Q: The target is a bacterial phage tail assembly protein, or possibly one domain of it: MLQVTRLDSRTFEVRVDGPPPTTHTVHLAPEYHRKLTGGRASEETLITRSFEFLLVRESNTSILRDFDLQVIGQYFPEYENEILERLG

The starting design is a 90-residue minibinder: SREERRAEKLVKQFSGRLRYYQYGFEQPQIEPEFLLFALERFYNQVRQEYREFKRRNPKNRRLIRKFEKILREILELYKVVFERYKKENQ

Folding the sequences together gives this model.
């Protein structure tokens, strides 16, 4: 199970159930959120769909613990195209 | 060809994922125990794609060499991660 909690204007905590459970600090620039979603999905929805993308590919224990959301596309080149499909 | 375009995509994705594991190790953001498991699974995935591509496209040496480089780099990273795992569990 995924739980996304806003910590401040640009920072979120994502908890992923285990075993073992993991917690991730995710930073999201408003500019990047708008670039990807055009305002059509909330920041929490974008983050949820992004973790769903990662969890198909990695266990939660292999997800970075503290990262900017846009970093995903630097390592997973298919990310931005596939996230658009998951948001639709 | 369609197979070669697919292989180009896969090599790009695998190279990205290798860099992701390198970053997760160096910062560190992924525990060695979990990273070893991830690298074993990743190696097997890359090897399966490599063997199928090489079988069907034996003359495309450029892409074959890219797969082989990725496989070597996974093993090199695995060795380094394993040494850290051993030190942390002494």
């Amino acid at each position: 199970m995924l739980q996304v909690t806003r910590l401040d204007s640009r920072t979120f905590e994502v908890r992923v159930d285990g075993p073992p459970p993991t917690t991730h600090t995710v930073h999201l620039a408003p500019e990047y959120h708008r670039k990807l979603t055009g305002g059509r999905a909330s920041e929490e929805t974008l983050i949820t769909r992004s973790f769903e993308f990662l969890l198909v590919r990695e266990s939660n224990t292999s997800i970075l613990r503290d990262f900017d959301l846009q970093v995903i596309g630097q390592y997973f080149p298919e990310y931005e195209n596939e996230i658009l499909e998951r948001l639709g | 060809s369609r197979e070669e375009r697919r292989a180009e995509k896969l090599v790009k994705q695998f190279s990205g994922r290798l860099r992701y594991y390198q970053y997760g190790f160096e910062q560190p953001q992924i525990e060695p125990e979990f990273l070893l498991f991830a690298l074993e699974r990743f190696y097997n995935q890359v090897r399966q794609e490599y063997r199928e591509f090489k079988r069907r496209n034996p003359k495309n040496r450029r892409l074959i060499r890219k797969f082989e480089k990725i496989l070597r780099e996974i093993l090199e990273l695995y060795k380094v991660v394993f040494e850290r795992y051993k030190k942390e569990n002494q």

Where do the two meet?

A: Largely at the target's loops, where L64 and F76 join the helical Y75 in a hydrophobic patch, with acidic E58 and E78 nearby. The binder's first helix lays Y20 and Y23 on the patch and points R17 and Y21 at E58. The following binder loop runs along target residues S62 to D66, and the second helix reaches the target's T61 and R57. These structures, like every gain or loss discussed here, are computed rather than measured.

Q: The first trial makes the binder substitutions R19Q, Y23W and F34E. What happens?

A: They are expected to hurt badly. Beforehand, binder R19 hydrogen-bonds to the backbone of target Q74 and leans on Y75, while binder Y23 covers target L64 and Y75, and binder F34 rests on target T61. The variant has no reliable placement on the target, and the three effects cannot be separated.

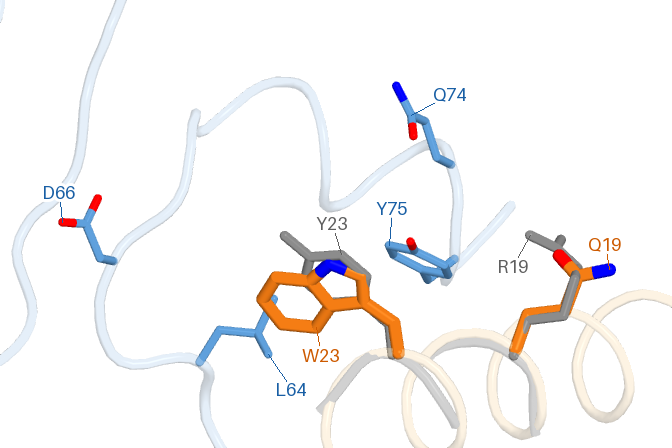
Binder Y23W and R19Q are overlaid on the earlier pose near target L64, Q74 and Y75, with old side chains gray, new ones orange and target residues blue. These views use one predicted model apiece and draw its polar contacts as dashes; the description keeps to bonds found in a majority of the models.

Q: What about R17V with G24Y, both in the first helix?

A: Predicted affinity decreases sharply, and the binding arrangement becomes uncertain. Valine cannot keep R17's salt bridge to target E58, and tyrosine adds a large ring where glycine only grazes target L64. Lost charge, crowding or both could be responsible.

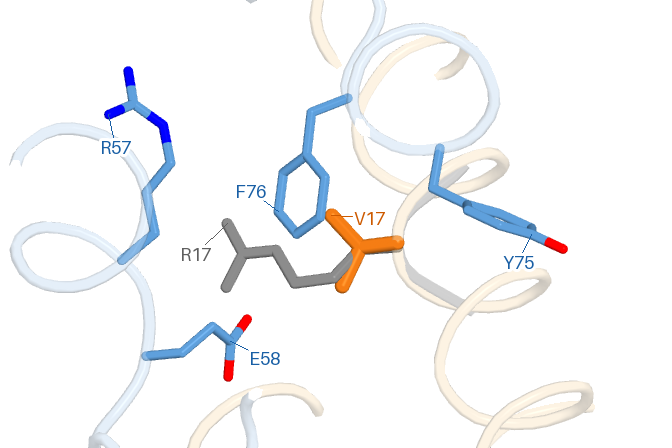
Binder R17V is overlaid on the earlier pose near target R57, E58 and F76.

Q: How do Y20H, G24F and Q29R fare?

A: They come out far behind in the prediction, with no dependable complex. Binder Y20 originally sits against target L64, Y75 and F76 and hydrogen-bonds to the backbone of S62 and L64. Binder Q29 also touches target L64 and bonds to the backbone of R65 and D66. Both are replaced just as position 24 gains bulk, so the cause stays open.

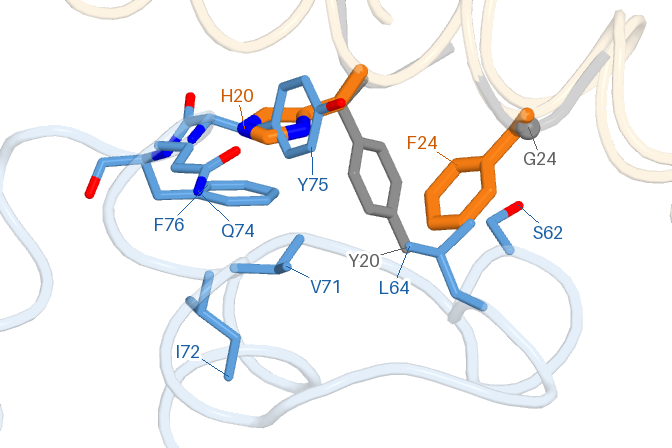
Binder Y20H and G24F are overlaid on the earlier pose near target S62, L64, Y75 and F76.

Q: And I30Y alone, in the binder's loop?

A: This is expected to hurt greatly. Isoleucine rests against target S62, whereas the tyrosine variant finds no convincing position. The space may be too tight for a long aromatic side chain.

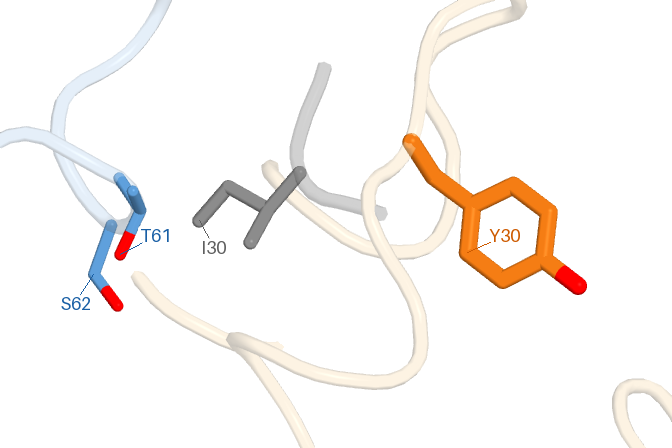
Binder I30Y is overlaid on the earlier pose beside target T61 and S62.

Q: What do F34Y and A38G do in the second helix?

A: They cause a large decrease in predicted affinity. Binder F34 lies on target T61 and binder A38 skims target S62, but their replacements cannot be placed with confidence. The added hydroxyl might fit poorly, or glycine might loosen the helix.

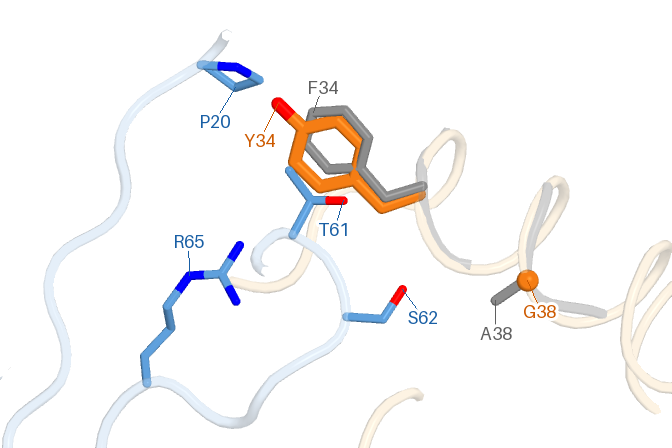
Binder F34Y and A38G are overlaid on the earlier pose near target P20, T61 and S62.

Q: What about F34H?

A: It comes out ahead in the prediction and becomes the best design so far. Histidine sits against target T61 just as phenylalanine does, so the contacts do not explain the gain. A smaller, more polar ring may be a better neighbor for threonine.

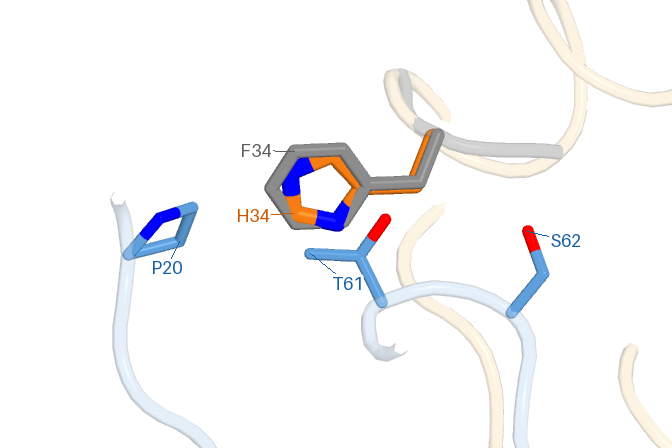
Binder F34H is shown with target P20, T61 and S62.

Q: Building on that, how do K12R and Y20I do?

A: Predicted affinity decreases steeply, with no trustworthy complex. Binder K12 only brushes target P77, while Y20 makes both hydrophobic contacts and hydrogen bonds. That makes Y20I the likelier cause, though this trial does not isolate it.

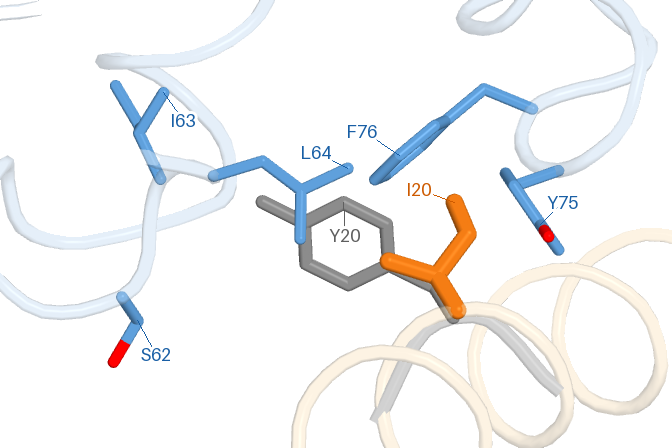
Binder Y20I is overlaid on the earlier pose among target L64, Y75 and F76.

Q: What comes of Y21K with P28G?

A: The pair is expected to help, and both are carried forward. At binder position 21, a hydrogen bond to target E58 becomes a salt bridge, while loop position 28 has no lasting target contact before or after. Binder R17 gains a hydrogen bond to the backbone of target R57 and contact with F76, and binder Y20 now meets target I63. In exchange, binder R19 and Y20 lose their bonds to the target backbone at Q74 and S62, respectively. Charge pairing is a plausible reason for the gain, but a more flexible loop could contribute.

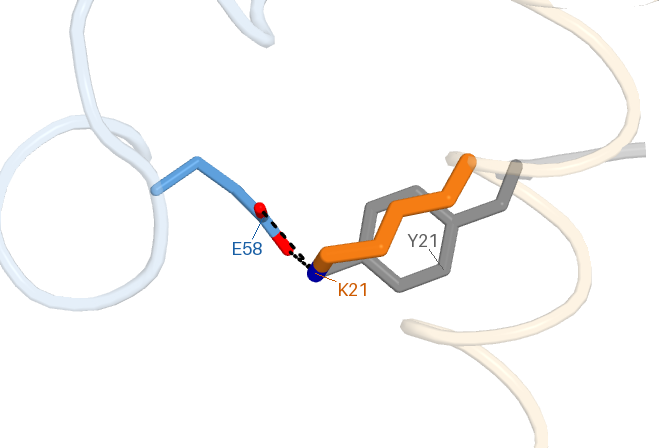
Binder Y21K is shown with target E58.

Q: How about Y23L, E26K and I74T?

A: Predicted affinity increases, and all three join the best design so far. Leucine at binder position 23 keeps contact with target Y75 but gives up L64, and binder R19 regains its bond to the backbone of target Q74. Binder positions 26, in the first helix, and 74, in the third, make no steady target contact in either form. Leucine seems sufficient beside Y75, but no single substitution can take the credit.

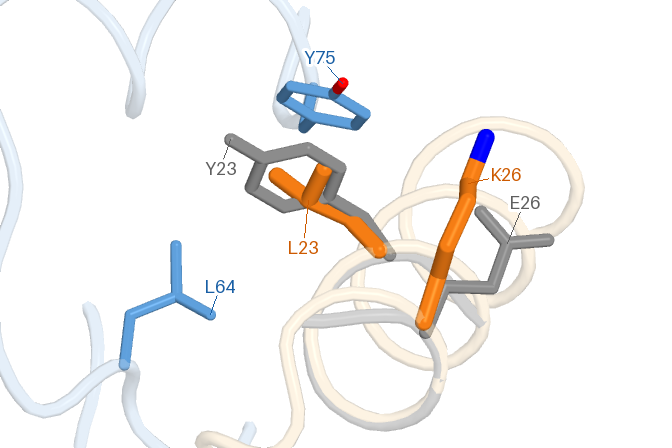
Binder Y23L and E26K are shown with target L64 and Y75.

Q: What happens with G16M, K21N and A38S?

A: This variant comes out far behind in the prediction and lacks a clear binding position. Asparagine removes the charge that binder K21 pairs with target E58. The other substitutions enlarge binder G16 and A38, which lightly touch target Y75 and S62, respectively, so crowding is also possible.

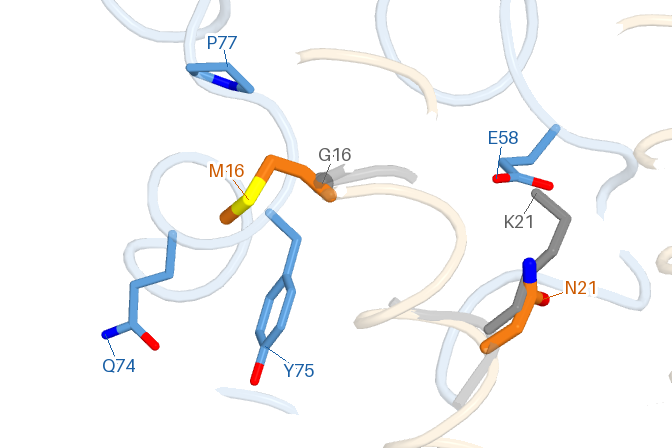
Binder G16M and K21N are shown with target E58, Q74 and Y75.

Q: And Y20I by itself?

A: It is expected to hurt severely even alone. The tyrosine now nestles among target I63, L64, Y75 and F76 and bonds to the L64 backbone. With isoleucine, no reliable complex emerges, suggesting that hydrophobicity without tyrosine's reach and hydroxyl is not enough.

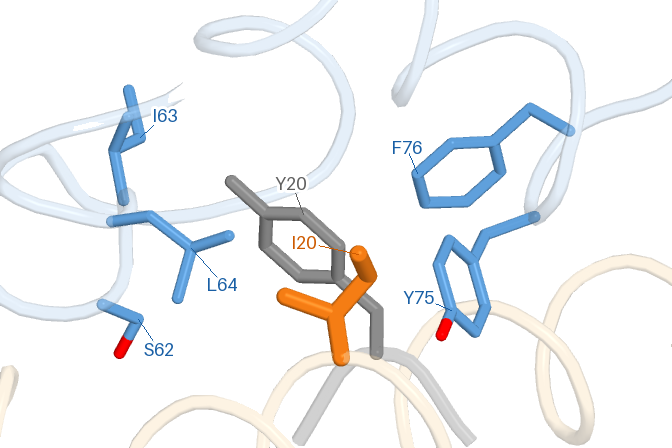
Binder Y20I is shown with target I63, L64, Y75 and F76.

Q: What about K12R with Y20T?

A: Predicted affinity decreases greatly, and the new contacts are uncertain. Binder K12 is marginal to target P77, so suspicion falls on position 20. Threonine has a hydroxyl, but is probably too short to fill the patch or reach the target's L64 backbone.

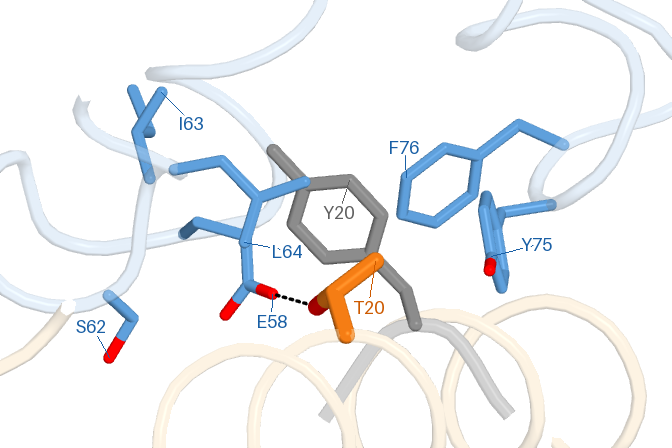
Binder Y20T is shown with target E58, L64, Y75 and F76.

Q: How do K12A, Y20A and Q27R fare?

A: Together they fall far behind in the prediction, without a settled placement. Binder K12 and Q27 only graze target P77 and L64, respectively. Stripping away the Y20 ring probably matters most, judging by Y20I.

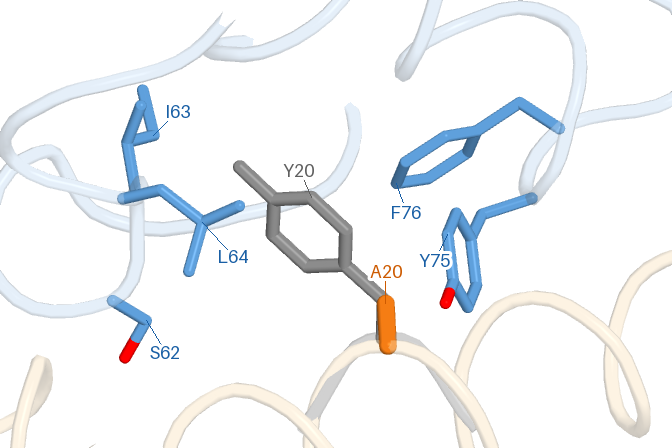
Binder Y20A is overlaid on the earlier pose among target I63, L64, Y75 and F76.

Q: What does Y20L do?

A: It brings a large decrease in predicted affinity. Leucine still touches target Y75 and F76, but loses I63, L64 and the backbone hydrogen bond. Binder Q13 also parts from target E78. The inference is that tyrosine ties both sides of the patch together, while leucine holds only one.

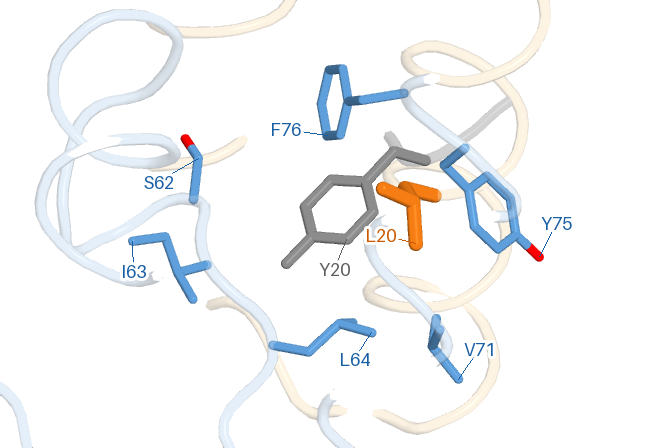
Binder Y20L is shown with target I63, L64, Y75 and F76.

Q: What about Q13N, R17K and K21A?

A: These are expected to hurt a great deal, and no credible complex remains. Beforehand, binder Q13 rests on target E78, and binder R17 and K21 both pair with target E58. Alanine removes a charge, and asparagine shortens the reach at 13. Lysine stays positive but may not reproduce arginine's contacts with target R57 and F76. Any of these could contribute.

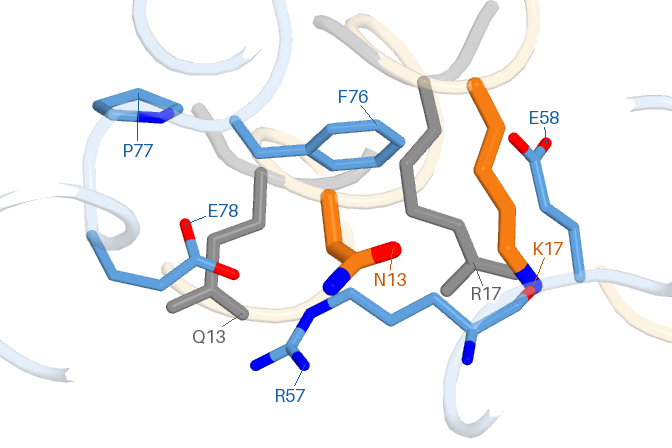
Binder R17K and Q13N are shown with target R57, E58, F76 and E78.

Q: And Y20T with I30V?

A: The prediction puts them far behind, with the binder's position unresolved. The ring at 20 is gone again, and valine trims the side chain that meets target S62. Since the other Y20T variant also fares badly, this says little about valine itself.

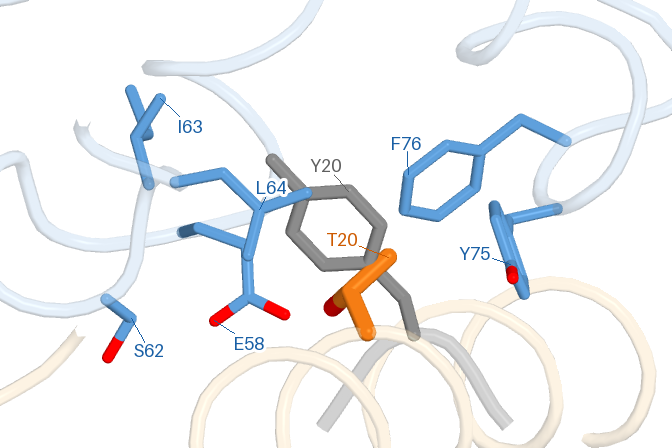
Binder Y20T is shown with target S62, L64, Y75 and F76.

Q: How do Q13Y and Y20F do?

A: Predicted affinity decreases sharply, leaving no dependable structure to inspect. Phenylalanine keeps the ring but lacks the hydroxyl that bonds to the target's L64 backbone. That bond may matter, although a bulky tyrosine replacing binder Q13 beside target E78 could also explain the loss.

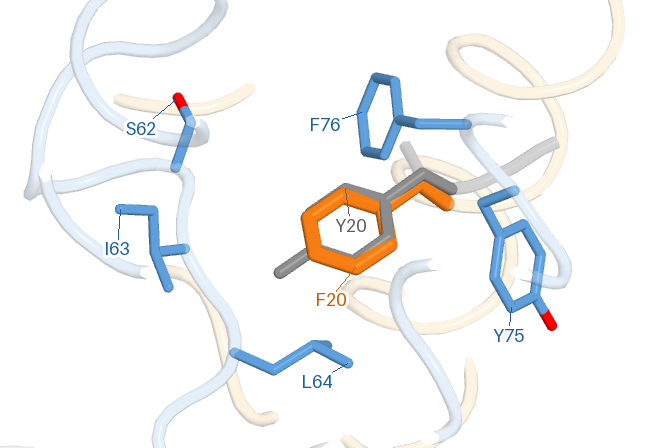
Binder Y20F is shown with target I63, L64, Y75 and F76.

Q: What comes of Q13E with R19Y?

A: They are expected to hurt. Binder E13 still contacts target E78, but now brings two negative charges together. Binder Y19 stays against target Y75 but loses arginine's hydrogen bond to the target's Q74 backbone. Repulsion and the missing bond are both plausible costs.

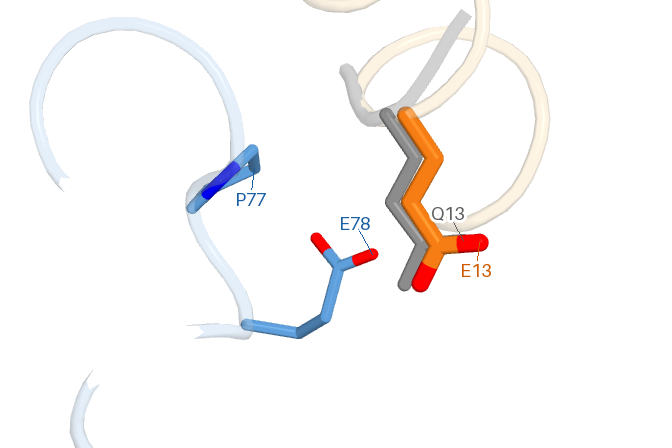
Binder Q13E is shown with target P77 and E78.

Q: What about Q29F, in the loop?

A: It comes out behind in the prediction. Glutamine touches target L64 and hydrogen-bonds to the backbone of R65 and D66. Phenylalanine lies against L64 and D66 and bonds to R65 through its own backbone, while binder I30 gains contact with target L64. The extra packing apparently does not repay the loss of glutamine's polar side chain.

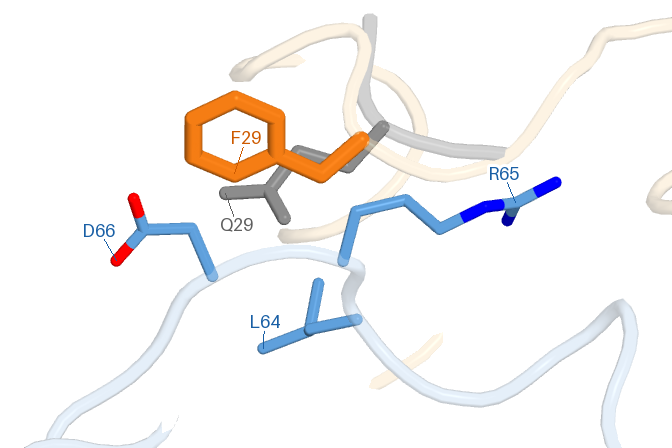
Binder Q29F is shown with target L64, R65 and D66.

Q: Which design is best overall?

A: The one carrying Y21K, Y23L, E26K, P28G, F34H and I74T. It comes out far ahead of the start in the prediction, with a confidently modelled interface. Its sequence is: SREERRAEKLVKQFSGRLRYKQLGFKQGQIEPEHLLFALERFYNQVRQEYREFKRRNPKNRRLIRKFEKILRETLELYKVVFERYKKENQ

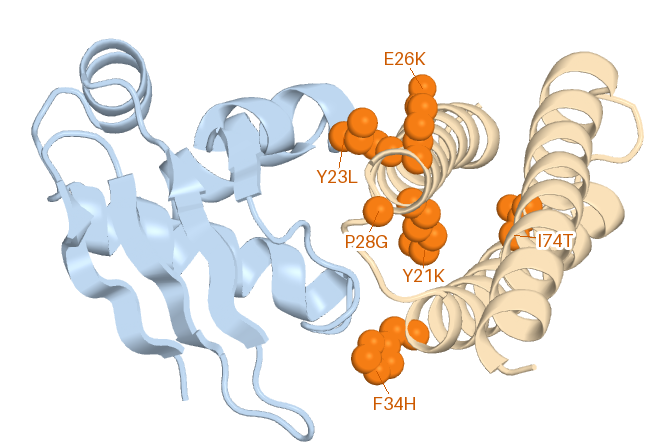
The whole final complex is shown with the target pale blue, the binder pale orange and side chains that differ from the start as orange spheres.

Q: So what does this target want from a binder?

A: The predictions favor tyrosine at binder position 20, spanning target I63, L64, Y75 and F76 and bonding to the L64 backbone. They also favor positive side chains facing target E58, here binder R17 and K21. Binder R19 and L23 lie against target Y75, and a neutral Q13 meets target E78, though the evidence for all five of these positions comes from combined substitutions. Single substitutions support a hydrogen-bonding glutamine at binder 29, isoleucine over tyrosine at 30, and histidine over phenylalanine at 34.

The predictions argue against aliphatic replacements at binder 20 and large rings at 29 or 30. More tentatively, they discourage bulk at binder glycines 16 and 24, removing positive charge near target E58, and placing an acid beside target E78.